# Design Review: An Antibody Fv Against the Sulfur Carrier Protein ThiS

The target is the sulfur carrier protein ThiS from Pseudomonadota: MSETLHVQLNGETRRLEPGATITALLEAERLAERRVAVEVNGEIVPRGRHAEHALRDGDKIEIVHALGGG

The starting binder is an antibody Fv with a heavy chain (HC) and a light chain (LC), each numbered sequentially from its first residue: VH: QVQLVQSGAEVKKPGSSVKVSCKASGGTFIKYIYSWVRQAPGQGLEWMGGIQPIFELANYAQKFQGRVTITADESTSTAYMELSSLRSEDTAVYYCARDGQNVFERSPDGGIYLGIWGQGTTVTVSS VL: QSALTQPASVSASPGQSITISCTGTSSDVRLLSYVSWYQQHPGKAPKLLIFDVSKRPSGVSHRFSGSKSGNTASLTISGLQAEDEADYYCASDSEKNWLVFGTGTKVTVL

The predicted pose of the binder on its target:
Amino acid sequence: MSETLHVQLNGETRRLEPGATITALLEAERLAERRVAVEVNGEIVPRGRHAEHALRDGDKIEIVHALGGG
Amino acid sequence: QVQLVQSGAEVKKPGSSVKVSCKASGGTFIKYIYSWVRQAPGQGLEWMGGIQPIFELANYAQKFQGRVTITADESTSTAYMELSSLRSEDTAVYYCARDGQNVFERSPDGGIYLGIWGQGTTVTVSS
Amino acid sequence: QSALTQPASVSASPGQSITISCTGTSSDVRLLSYVSWYQQHPGKAPKLLIFDVSKRPSGVSHRFSGSKSGNTASLTISGLQAEDEADYYCASDSEKNWLVFGTGTKVTVL
Repeated sequence: MSETLHVQLNGETRRLEPGATITALLEAERLAERRVAVEVNGEIVPRGRHAEHALRDGDKIEIVHALGGG
Repeated sequence: QVQLVQSGAEVKKPGSSVKVSCKASGGTFIKYIYSWVRQAPGQGLEWMGGIQPIFELANYAQKFQGRVTITADESTSTAYMELSSLRSEDTAVYYCARDGQNVFERSPDGGIYLGIWGQGTTVTVSS
Repeated sequence: QSALTQPASVSASPGQSITISCTGTSSDVRLLSYVSWYQQHPGKAPKLLIFDVSKRPSGVSHRFSGSKSGNTASLTISGLQAEDEADYYCASDSEKNWLVFGTGTKVTVL
């Protein structure tokens, strides 16, 4: 039986549907159109792998934005 | 220990270009922001621009816009600065420097600060 | 590009305290939000002294302190020593650029 996932996103607890990918998380956070970098459990997940990377219960996820212009 | 090692001194003619390299060791290269700073003889520090390798995103000071290109190569952990259309006024020491925090540790609204500096590369432009 | 203005020079005797100012234009709302300070001895690369206005990196003497008020950031060197004779630069982000340096201050120990 699939159960709701509990992850840490930038230090805050989030609940995700079973089978959620990084892409799904970015869509839920309204970041799909933003230039972001993603780290799961200390490892960078390249943008080309976001759609296939399934998140797991207890994952620690960091999402950061590019530094903007002045 | 983190180090930034720059390429050697260059002597160039007016109108040519120079490309200076900055090899980083002792950290995860792609997670940091790199800046290029120059100093003409007897003058102050000038920030020329910087790059966020993880985003392939650069920012350039207005004074250098159009003449400077800053790039990074993750496979060699090396940042580059290329300055074109050289003039005698471009004679300076060129430094690379790394932000003190990796991008995943930095506050979203925070600025950068240059925690690690390369040894400098002297570029002399003369006919 | 936004300017950060510092006094050209400051001097004092050993043991005294000095303060170096770094004043930004009021037209750039990001100037001095996050300030860093650098020390440079002749012929050497700059060294970070202060970041985030007032934080000292590991290994930097407690004699160096940073603060800010209004459009002015300040670096204070207490207990001035001969080795403090150097050039000092403030830096900050601006609205257009990730970093901008101040004009620099030469500190002379009398």

Binding effects were predicted by scoring interfaces that were themselves model-generated, so no structure or outcome here was measured.

## Step 1: HC Gln52 and HC Phe55

Two mutations in CDR-H2 were made together: phenylalanine in place of HC Gln52 and aspartate in place of HC Phe55. The pair was predicted to weaken binding by a large margin, and the starting design remained the running best. In that design, HC Gln52 lay against target Ala66 and Leu67, and its side chain hydrogen-bonded to the backbone of Leu67. HC Phe55 covered a broad patch formed by target Arg35, Val36, Ala37, Val64, His65 and Ala66. Neither new residue could be placed with confidence. A small, charged aspartate is probably a poor substitute for a large aromatic ring on such a largely nonpolar patch, though the two mutations were not separated.

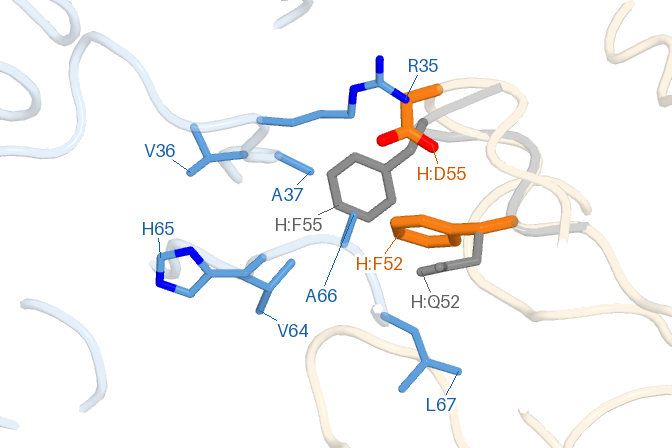
Phenylalanine in place of HC Gln52 and aspartate in place of HC Phe55, laid onto the earlier pose near target Val36, Ala37, Ala66 and Leu67, with old side chains gray, new ones orange and target residues blue. Each close-up shows one of several predicted models, with close polar atoms joined by dashes; only those that persist from model to model count as bonds in the text.

## Step 2: HC Leu57 and HC Glu105

The next mutations were isoleucine in place of HC Leu57, in CDR-H2, and proline in place of HC Glu105, in CDR-H3. Together they were predicted to strengthen binding, and the design carrying both became the running best. The mutated positions themselves did little: HC Leu57 had only grazed target Arg35, Ala66 and Leu67, and isoleucine grazed Arg35 and Leu67. HC Glu105 had no lasting contact, while proline lightly touched target Asn10. The binder also shifted in the model. HC Thr28 gained a hydrogen bond to target Glu39 and contact with Ile44, while HC Lys31 moved from Ile44 to Glu39. HC Gln52 lost its packing on Leu67, and HC Phe104 its packing on Ala37. These mixed changes do not clearly explain the gain or show which mutation drove it.

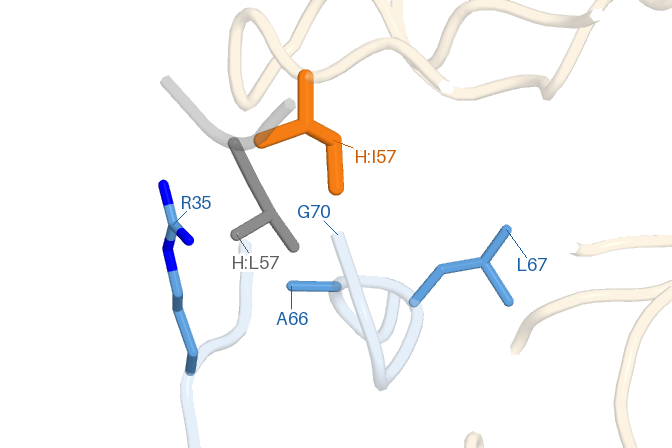
Isoleucine in place of HC Leu57, shown with target Arg35, Ala66, Leu67 and Gly70.

## Step 3: HC Lys31 and HC Pro105

Tyrosine in place of HC Lys31, in CDR-H1, was combined with alanine in place of HC Pro105, the residue introduced one step earlier. Binding was predicted to weaken greatly, so both mutations were dropped. In the running best, HC Lys31 formed salt bridges with target Glu39 and Glu62 and also lay against Glu39 and Val64; HC Pro105 touched Asn10 only lightly. The model gave no trustworthy placement for either replacement. Tyrosine lacks lysine's positive charge, so the loss of both salt bridges is a likely contributor, but the alanine may have mattered too.

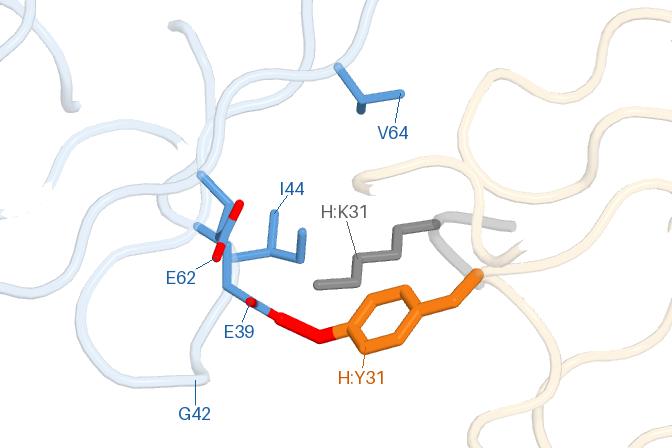
Tyrosine in place of HC Lys31, shown near target Glu39, Gly42, Ile44, Glu62 and Val64.

## Step 4: HC Asn102 and HC Val103

Within CDR-H3, aspartate took the place of HC Asn102 and isoleucine that of HC Val103. This pair, too, was predicted to weaken binding by a wide margin, leaving the running best unchanged. HC Asn102 had shared a backbone-to-backbone hydrogen bond with target His65, which was absent with aspartate. HC Val103 had rested against target Asn10, Glu62, Ile63 and Val64; isoleucine kept only Val64. As the pose moved, HC Thr28 lost its contacts with Glu39 and Ile44, while HC Ile30 and HC Lys31 gained contact with Ile44. HC Lys31 also reached the backbone of Gly42 but no longer packed against Glu39. Even a slightly larger hydrophobic residue may have been hard to accommodate here, but the contacts cannot divide the blame between the two mutations.

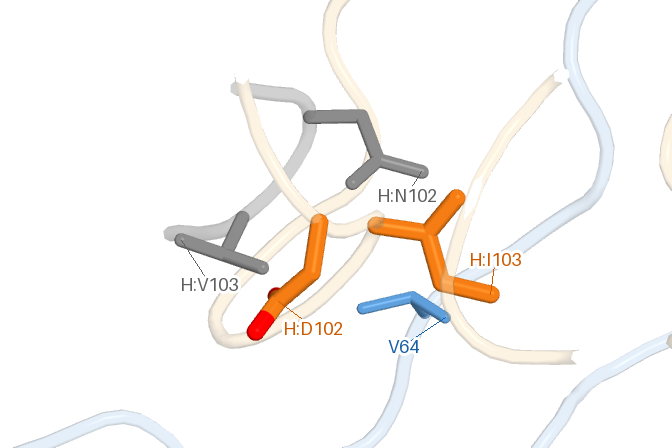
Isoleucine in place of HC Val103 and aspartate in place of HC Asn102, with the old binder laid onto the new pose near target Val64.

## Step 5: HC Phe55 and HC Phe104

Here valine replaced HC Phe55 in CDR-H2, and tyrosine replaced HC Phe104 in CDR-H3. The prediction was a large loss of binding, and neither mutation was kept. HC Phe55 had packed against target Arg35, Val36, Ala37, His65 and Ala66, with a hydrogen bond from its backbone to Arg35. Valine held on to only Val36, Ala37 and Ala66. HC Phe104 had lain against target Leu9, Glu29, Leu31, Ile63 and His65, with backbone hydrogen bonds to Asn10 and Ile63; tyrosine merely brushed Val64. New contacts from HC Ile54 and HC Ile57 did not rescue the prediction. Valine's smaller size probably left the position 55 patch less well covered, although the change at position 104 may have cost as much.

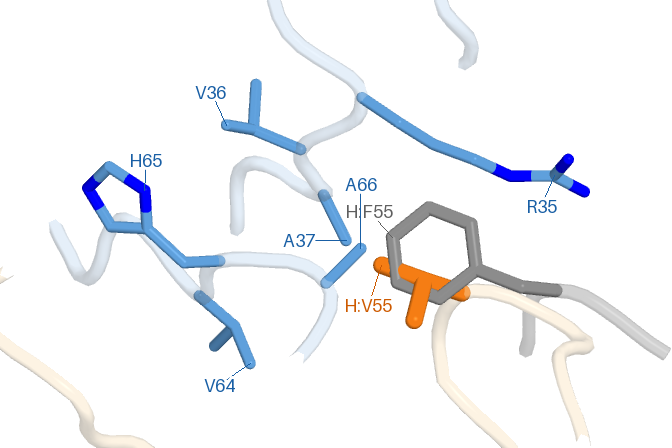
Valine in place of HC Phe55, shown against target Arg35, Val36, Ala37, Val64, His65 and Ala66.

## Step 6: LC Asp93 and LC Asn97

Attention moved to CDR-L3, where arginine was placed at LC Asp93 and serine at LC Asn97. The combination was predicted to strengthen binding and became the running best. Neither original residue had a steady contact with the target. Arginine's side chain hydrogen-bonded to the backbone of target Gly68 and packed against Gly70, while serine came only lightly near Gly70. Elsewhere, HC Phe104 settled against Glu62 and Val64, and HC Ile57 gained contact with Ala66. In exchange, HC Thr28 lost its contacts with Glu39 and Ile44, and HC Lys31 lost its salt bridge with Glu62. The long, polar arginine may have helped by engaging the glycine-rich tail, but the pose shift and the paired mutation prevent a firm assignment.

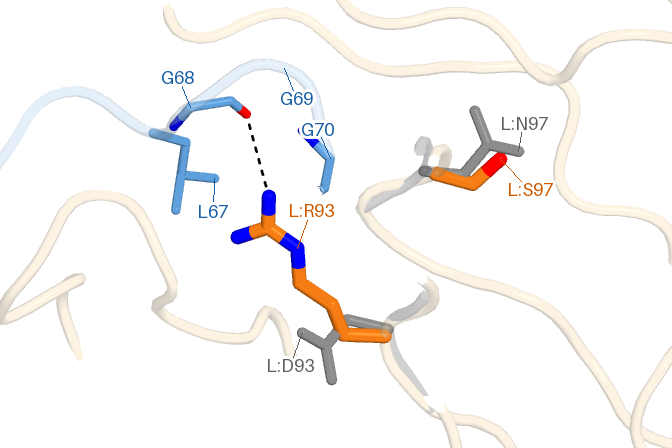
Arginine in place of LC Asp93 and serine in place of LC Asn97, with the old binder laid onto the new pose near target Leu67, Gly68, Gly69 and Gly70.

## Step 7: HC Pro108 and LC Glu95

This step paired phenylalanine in place of HC Pro108, in CDR-H3, with leucine in place of LC Glu95, in CDR-L3. It was predicted to weaken binding severely, and the running best stood. HC Pro108 had formed a backbone-to-backbone hydrogen bond with target Gly68. Phenylalanine gave that up and rested against Leu31, Arg34 and His65 instead. LC Glu95 had made slight contact with Gly69 and Gly70, which leucine lost. HC Lys31 regained its salt bridge with Glu62, and HC Thr28 its hydrogen bond to Glu39, yet the prediction still fell. The much bulkier phenylalanine may have disturbed the loop's approach to Gly68, though the LC mutation could also have contributed.

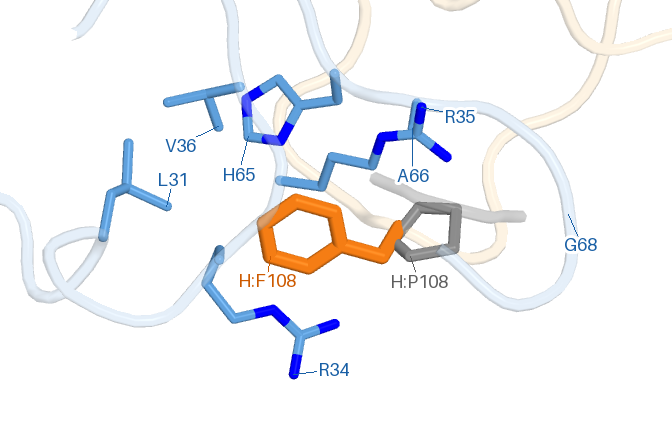
Phenylalanine in place of HC Pro108, shown near target Leu31, Arg34, His65 and Gly68.

## Step 8: HC Ile54 and HC Phe55

Leucine in place of HC Ile54 and lysine in place of HC Phe55 changed two neighbors in CDR-H2. A large weakening was predicted, and both original residues were retained. HC Ile54 had lain against target Ala37 and Ile44. HC Phe55 had covered Arg35, Val36, Ala37, Val64, His65 and Ala66, with its backbone hydrogen-bonded to Arg35. Neither replacement had a reliable modelled position. Lysine's positive charge seems ill suited to a largely nonpolar patch that also includes the positively charged Arg35, but the leucine was not tested separately.

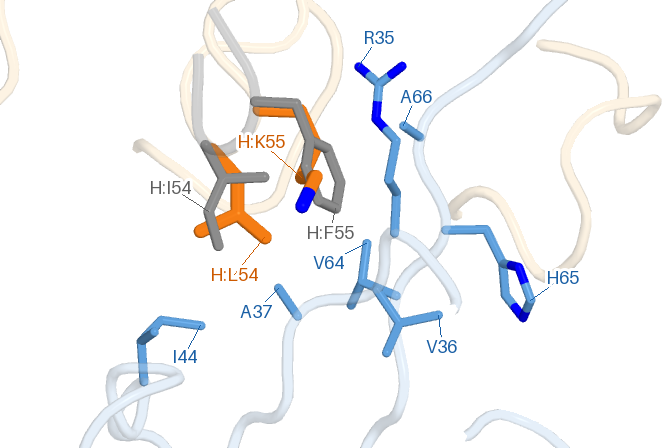
Lysine in place of HC Phe55 and leucine in place of HC Ile54, shown near target Arg35, Ala37, Ile44 and Ala66.

## Step 9: HC Pro105 and LC Trp98

Glutamate was returned to HC position 105, in CDR-H3, while phenylalanine replaced LC Trp98, in CDR-L3. Predicted binding weakened plainly, so HC Pro105 and LC Trp98 stayed in the running best. Since the step 6 shift, HC Pro105 had shared a backbone-to-backbone hydrogen bond with target His65 and packed against His65 and Leu67. Glutamate held none of these contacts steadily. LC Trp98 had combined packing on Leu67 with a side-chain hydrogen bond to the backbone of Gly68. Phenylalanine packed on both residues but lost the hydrogen bond, as expected of a side chain with no polar group. Either loss could have contributed.

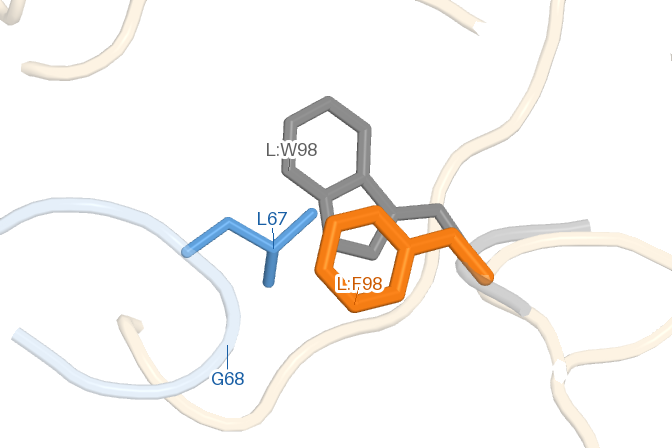
Phenylalanine in place of LC Trp98, with the old binder laid onto the new pose near target Leu67 and Gly68.

## Step 10: HC Asn59 and HC Pro105

Histidine was introduced twice, in place of HC Asn59 in CDR-H2 and in place of HC Pro105 in CDR-H3. The double mutation was predicted to weaken binding by a large amount and was set aside. At position 59, histidine made firmer contact with target Gly69 than asparagine had. At position 105, however, the hydrogen bond with His65 and the packing on His65 and Leu67 disappeared. HC Ile33 also left Leu67, and HC Ile54 left Ile44. Losing proline's contacts probably outweighed the modest gain at Gly69, although the two mutations were never separated.

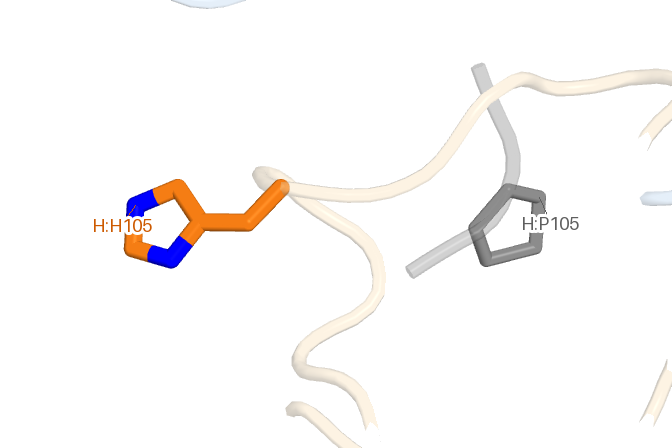
Histidine in place of HC Pro105, with the old binder laid onto the new pose and no target residue close enough to be drawn.

## Step 11: LC Ser94 and LC Trp98

In CDR-L3, glutamine replaced LC Ser94 and valine replaced LC Trp98. The prediction was much weaker binding, with no change to the running best. LC Ser94 had only skimmed target Gly70, and glutamine had no steady contact. The larger change was at LC Trp98: valine lost both the packing on Leu67 and the hydrogen bond to the backbone of Gly68. The pose moved as well, and HC Gln52 exchanged its hydrogen bond to the backbone of His65 for packing on Leu67. Valine is much smaller than tryptophan and has no polar side-chain group, which plausibly accounts for part of the loss.

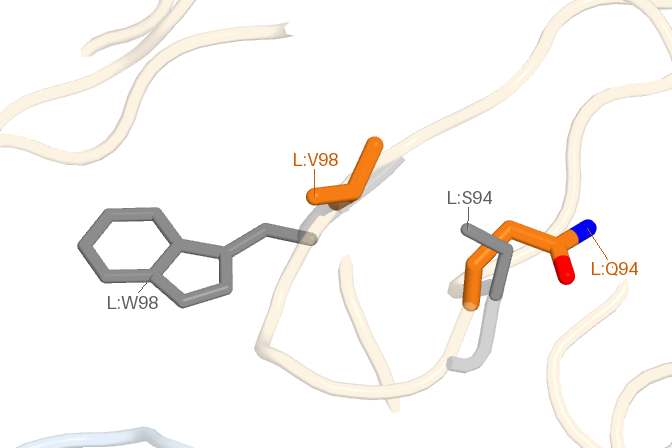
Valine in place of LC Trp98 and glutamine in place of LC Ser94, with the old binder laid onto the new pose and no target residue close enough to be drawn.

## Step 12: HC Ile54 and HC Phe104

Valine was placed at two HC positions, replacing Ile54 in CDR-H2 and Phe104 in CDR-H3. This was predicted to strengthen binding, and the double mutant became the running best. Both valines kept the contacts of the residues they replaced: position 54 with target Ala37 and Ile44, and position 104 with Glu62 and Val64. Elsewhere, HC Thr28 regained its hydrogen bond to Glu39 and HC Lys31 its salt bridge with Glu62, while HC Ile57 lost contact with Leu67. The smaller side chains may simply have fitted better, but the local contacts do not demonstrate it.

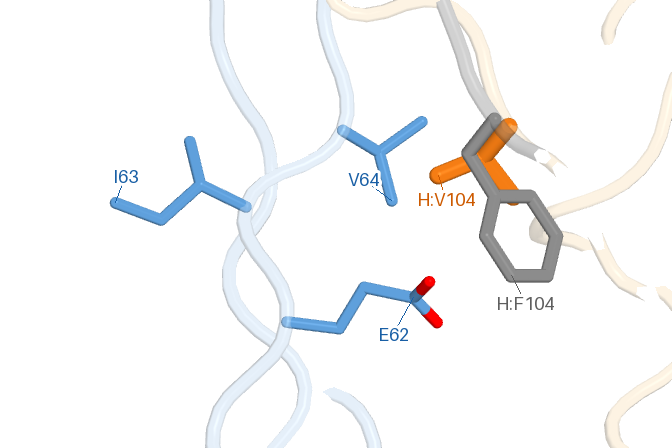
Valine in place of HC Phe104, shown near target Glu62, Ile63 and Val64.

## Step 13: HC Lys31 and LC Ser94

Threonine in place of HC Lys31, in CDR-H1, was tried with aspartate in place of LC Ser94, in CDR-L3. Binding was predicted to weaken heavily, and the running best kept its lysine and serine. HC Lys31 had packed on target Glu39 and formed salt bridges with Glu39 and Glu62. Threonine still lay against Glu39, and added Ile44 and Val64, but being uncharged it could form neither salt bridge. Aspartate lost the faint contact between LC Ser94 and Gly70, and HC Val104 lost Glu62. The missing positive charge is a reasonable suspect, with the LC mutation's share unknown.

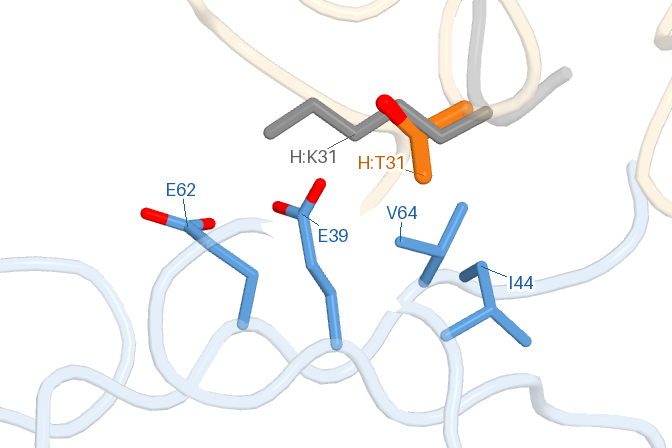
Threonine in place of HC Lys31, shown near target Glu39, Ile44, Glu62 and Val64.

## Step 14: LC Arg30 and LC Trp98

Two LC mutations followed: histidine in place of Arg30, in CDR-L1, and methionine in place of Trp98, in CDR-L3. A large drop in binding was predicted, so the running best was left alone. LC Arg30 had made fleeting contact with target Gly69 and Gly70, which histidine lost. Methionine kept the packing on Leu67 but not the hydrogen bond to the backbone of Gly68. Nearby, LC Arg93 lost its hydrogen bond to the backbone of Gly69. Methionine is hydrophobic enough for Leu67 but lacks tryptophan's polar ring group, which may explain part of the result.

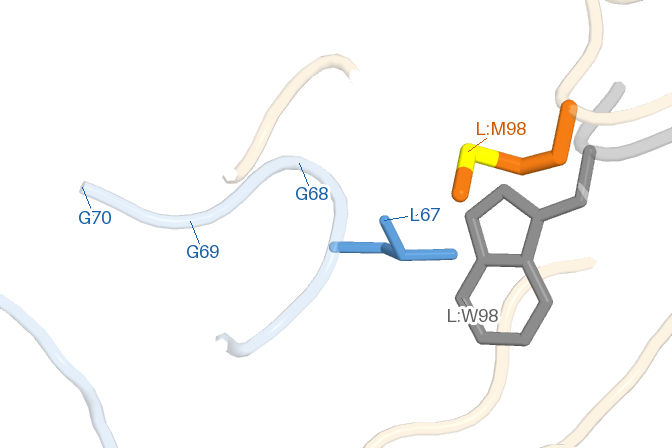
Methionine in place of LC Trp98, shown near target Leu67, Gly68, Gly69 and Gly70.

## Step 15: HC Phe55 and HC Ser107

Tyrosine in place of HC Phe55, in CDR-H2, was joined by alanine in place of HC Ser107, in CDR-H3. The pair was predicted to weaken binding by a large margin, and phenylalanine and serine were retained. Tyrosine still packed on target Arg35, Val36, Ala37, His65 and Ala66, though no longer on Val64. Its side chain gained hydrogen bonds to the backbone of Arg35, Ala37 and Val64, while the old hydrogen bond from the residue's own backbone to Arg35 was lost. Alanine kept the same slight contacts as serine, with His65, Ala66 and Leu67. HC Ile57 lost Ala66. The contacts do not account for so large a drop.

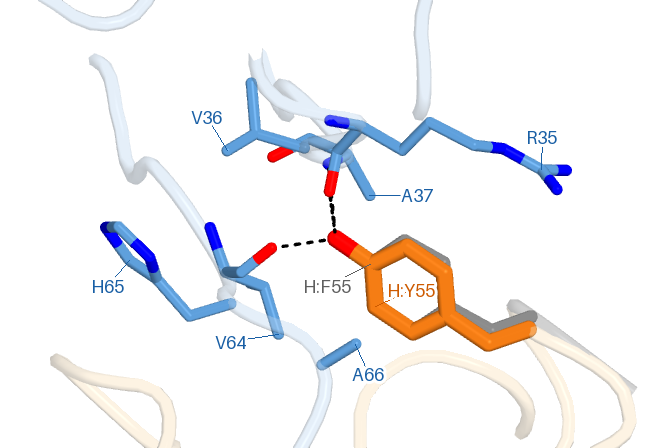
Tyrosine in place of HC Phe55, shown against target Arg35, Val36, Ala37, Val64, His65 and Ala66.

## Step 16: HC Arg106 and LC Arg93

Serine in place of HC Arg106, in CDR-H3, and leucine in place of LC Arg93, in CDR-L3, each removed an arginine. Binding was predicted to weaken, though not as drastically as in the step before, and both arginines stayed. The side chain of HC Arg106 had hydrogen-bonded to target Asn10 and the backbone of Ile63, packed on Asn10 and formed a salt bridge with Glu62. Serine kept only the hydrogen bond from its own backbone to His65. Leucine lost the hydrogen bonds that LC Arg93 had made to the backbone of Gly68 and Gly69. Losing two long, charged side chains plausibly explains the decline, but not how much each contributed.

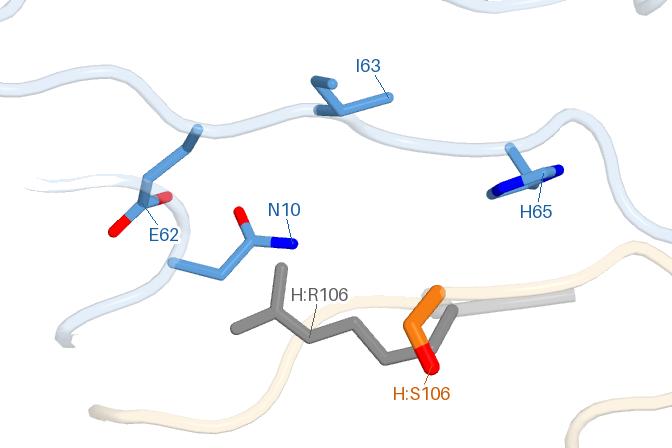
Serine in place of HC Arg106, shown near target Asn10, Glu62, Ile63 and His65.

## The resulting design

The overall best is the running best from step 12. It combines HC Val54, Ile57, Val104 and Pro105 with LC Arg93 and Ser97, and is predicted to bind far more strongly than the starting design, through an interface modelled with confidence: VH: QVQLVQSGAEVKKPGSSVKVSCKASGGTFIKYIYSWVRQAPGQGLEWMGGIQPVFEIANYAQKFQGRVTITADESTSTAYMELSSLRSEDTAVYYCARDGQNVVPRSPDGGIYLGIWGQGTTVTVSS VL: QSALTQPASVSASPGQSITISCTGTSSDVRLLSYVSWYQQHPGKAPKLLIFDVSKRPSGVSHRFSGSKSGNTASLTISGLQAEDEADYYCASRSEKSWLVFGTGTKVTVL

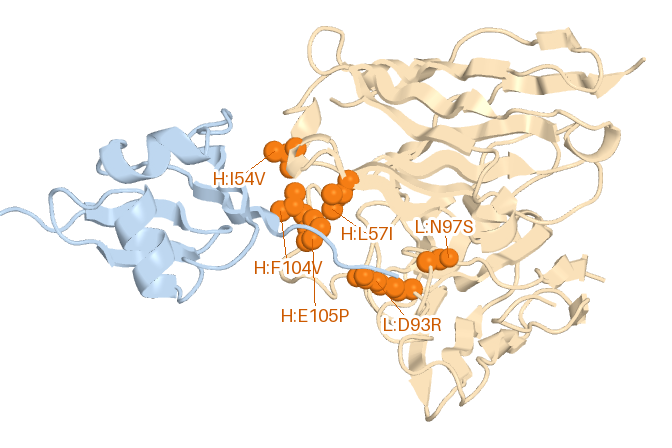
The whole final complex, with the target in pale blue, the binder in pale orange and the side chains that differ from the start as orange spheres.

## What this target wants from a binder

The predictions favor a large, nonpolar aromatic at HC position 55, over the patch from target Arg35 to Ala37 and Val64 to Ala66. Aspartate, valine, lysine and tyrosine all accompanied large losses, always alongside another mutation. Beside it, valine at position 54 looks suitable against Ala37 and Ile44.

Near target Glu39 and Glu62, they favor positive charge. HC Lys31 fared better than tyrosine or threonine, and HC Arg106 appears useful for reaching Glu62, Asn10 and the backbone of Ile63. At HC position 104, a compact valine is favored over phenylalanine, with the caveat that it arrived together with Val54.

Along the tail from His65 to Gly70, side chains that can hydrogen-bond to the target's backbone look valuable. LC Trp98 both packs on Leu67 and bonds to Gly68; phenylalanine, valine and methionine each lost that bond and scored worse in combination. LC Arg93 serves the same stretch. HC Pro105 is favored over glutamate, alanine and histidine, and HC Pro108 is best left in place given its backbone bond to Gly68.

The predictions advise against removing charge opposite the glutamates, shrinking or charging the position 55 aromatic, and disturbing the CDR-H3 backbone bonds. Because every step changed two residues, single mutations at these positions would be the most informative next tests.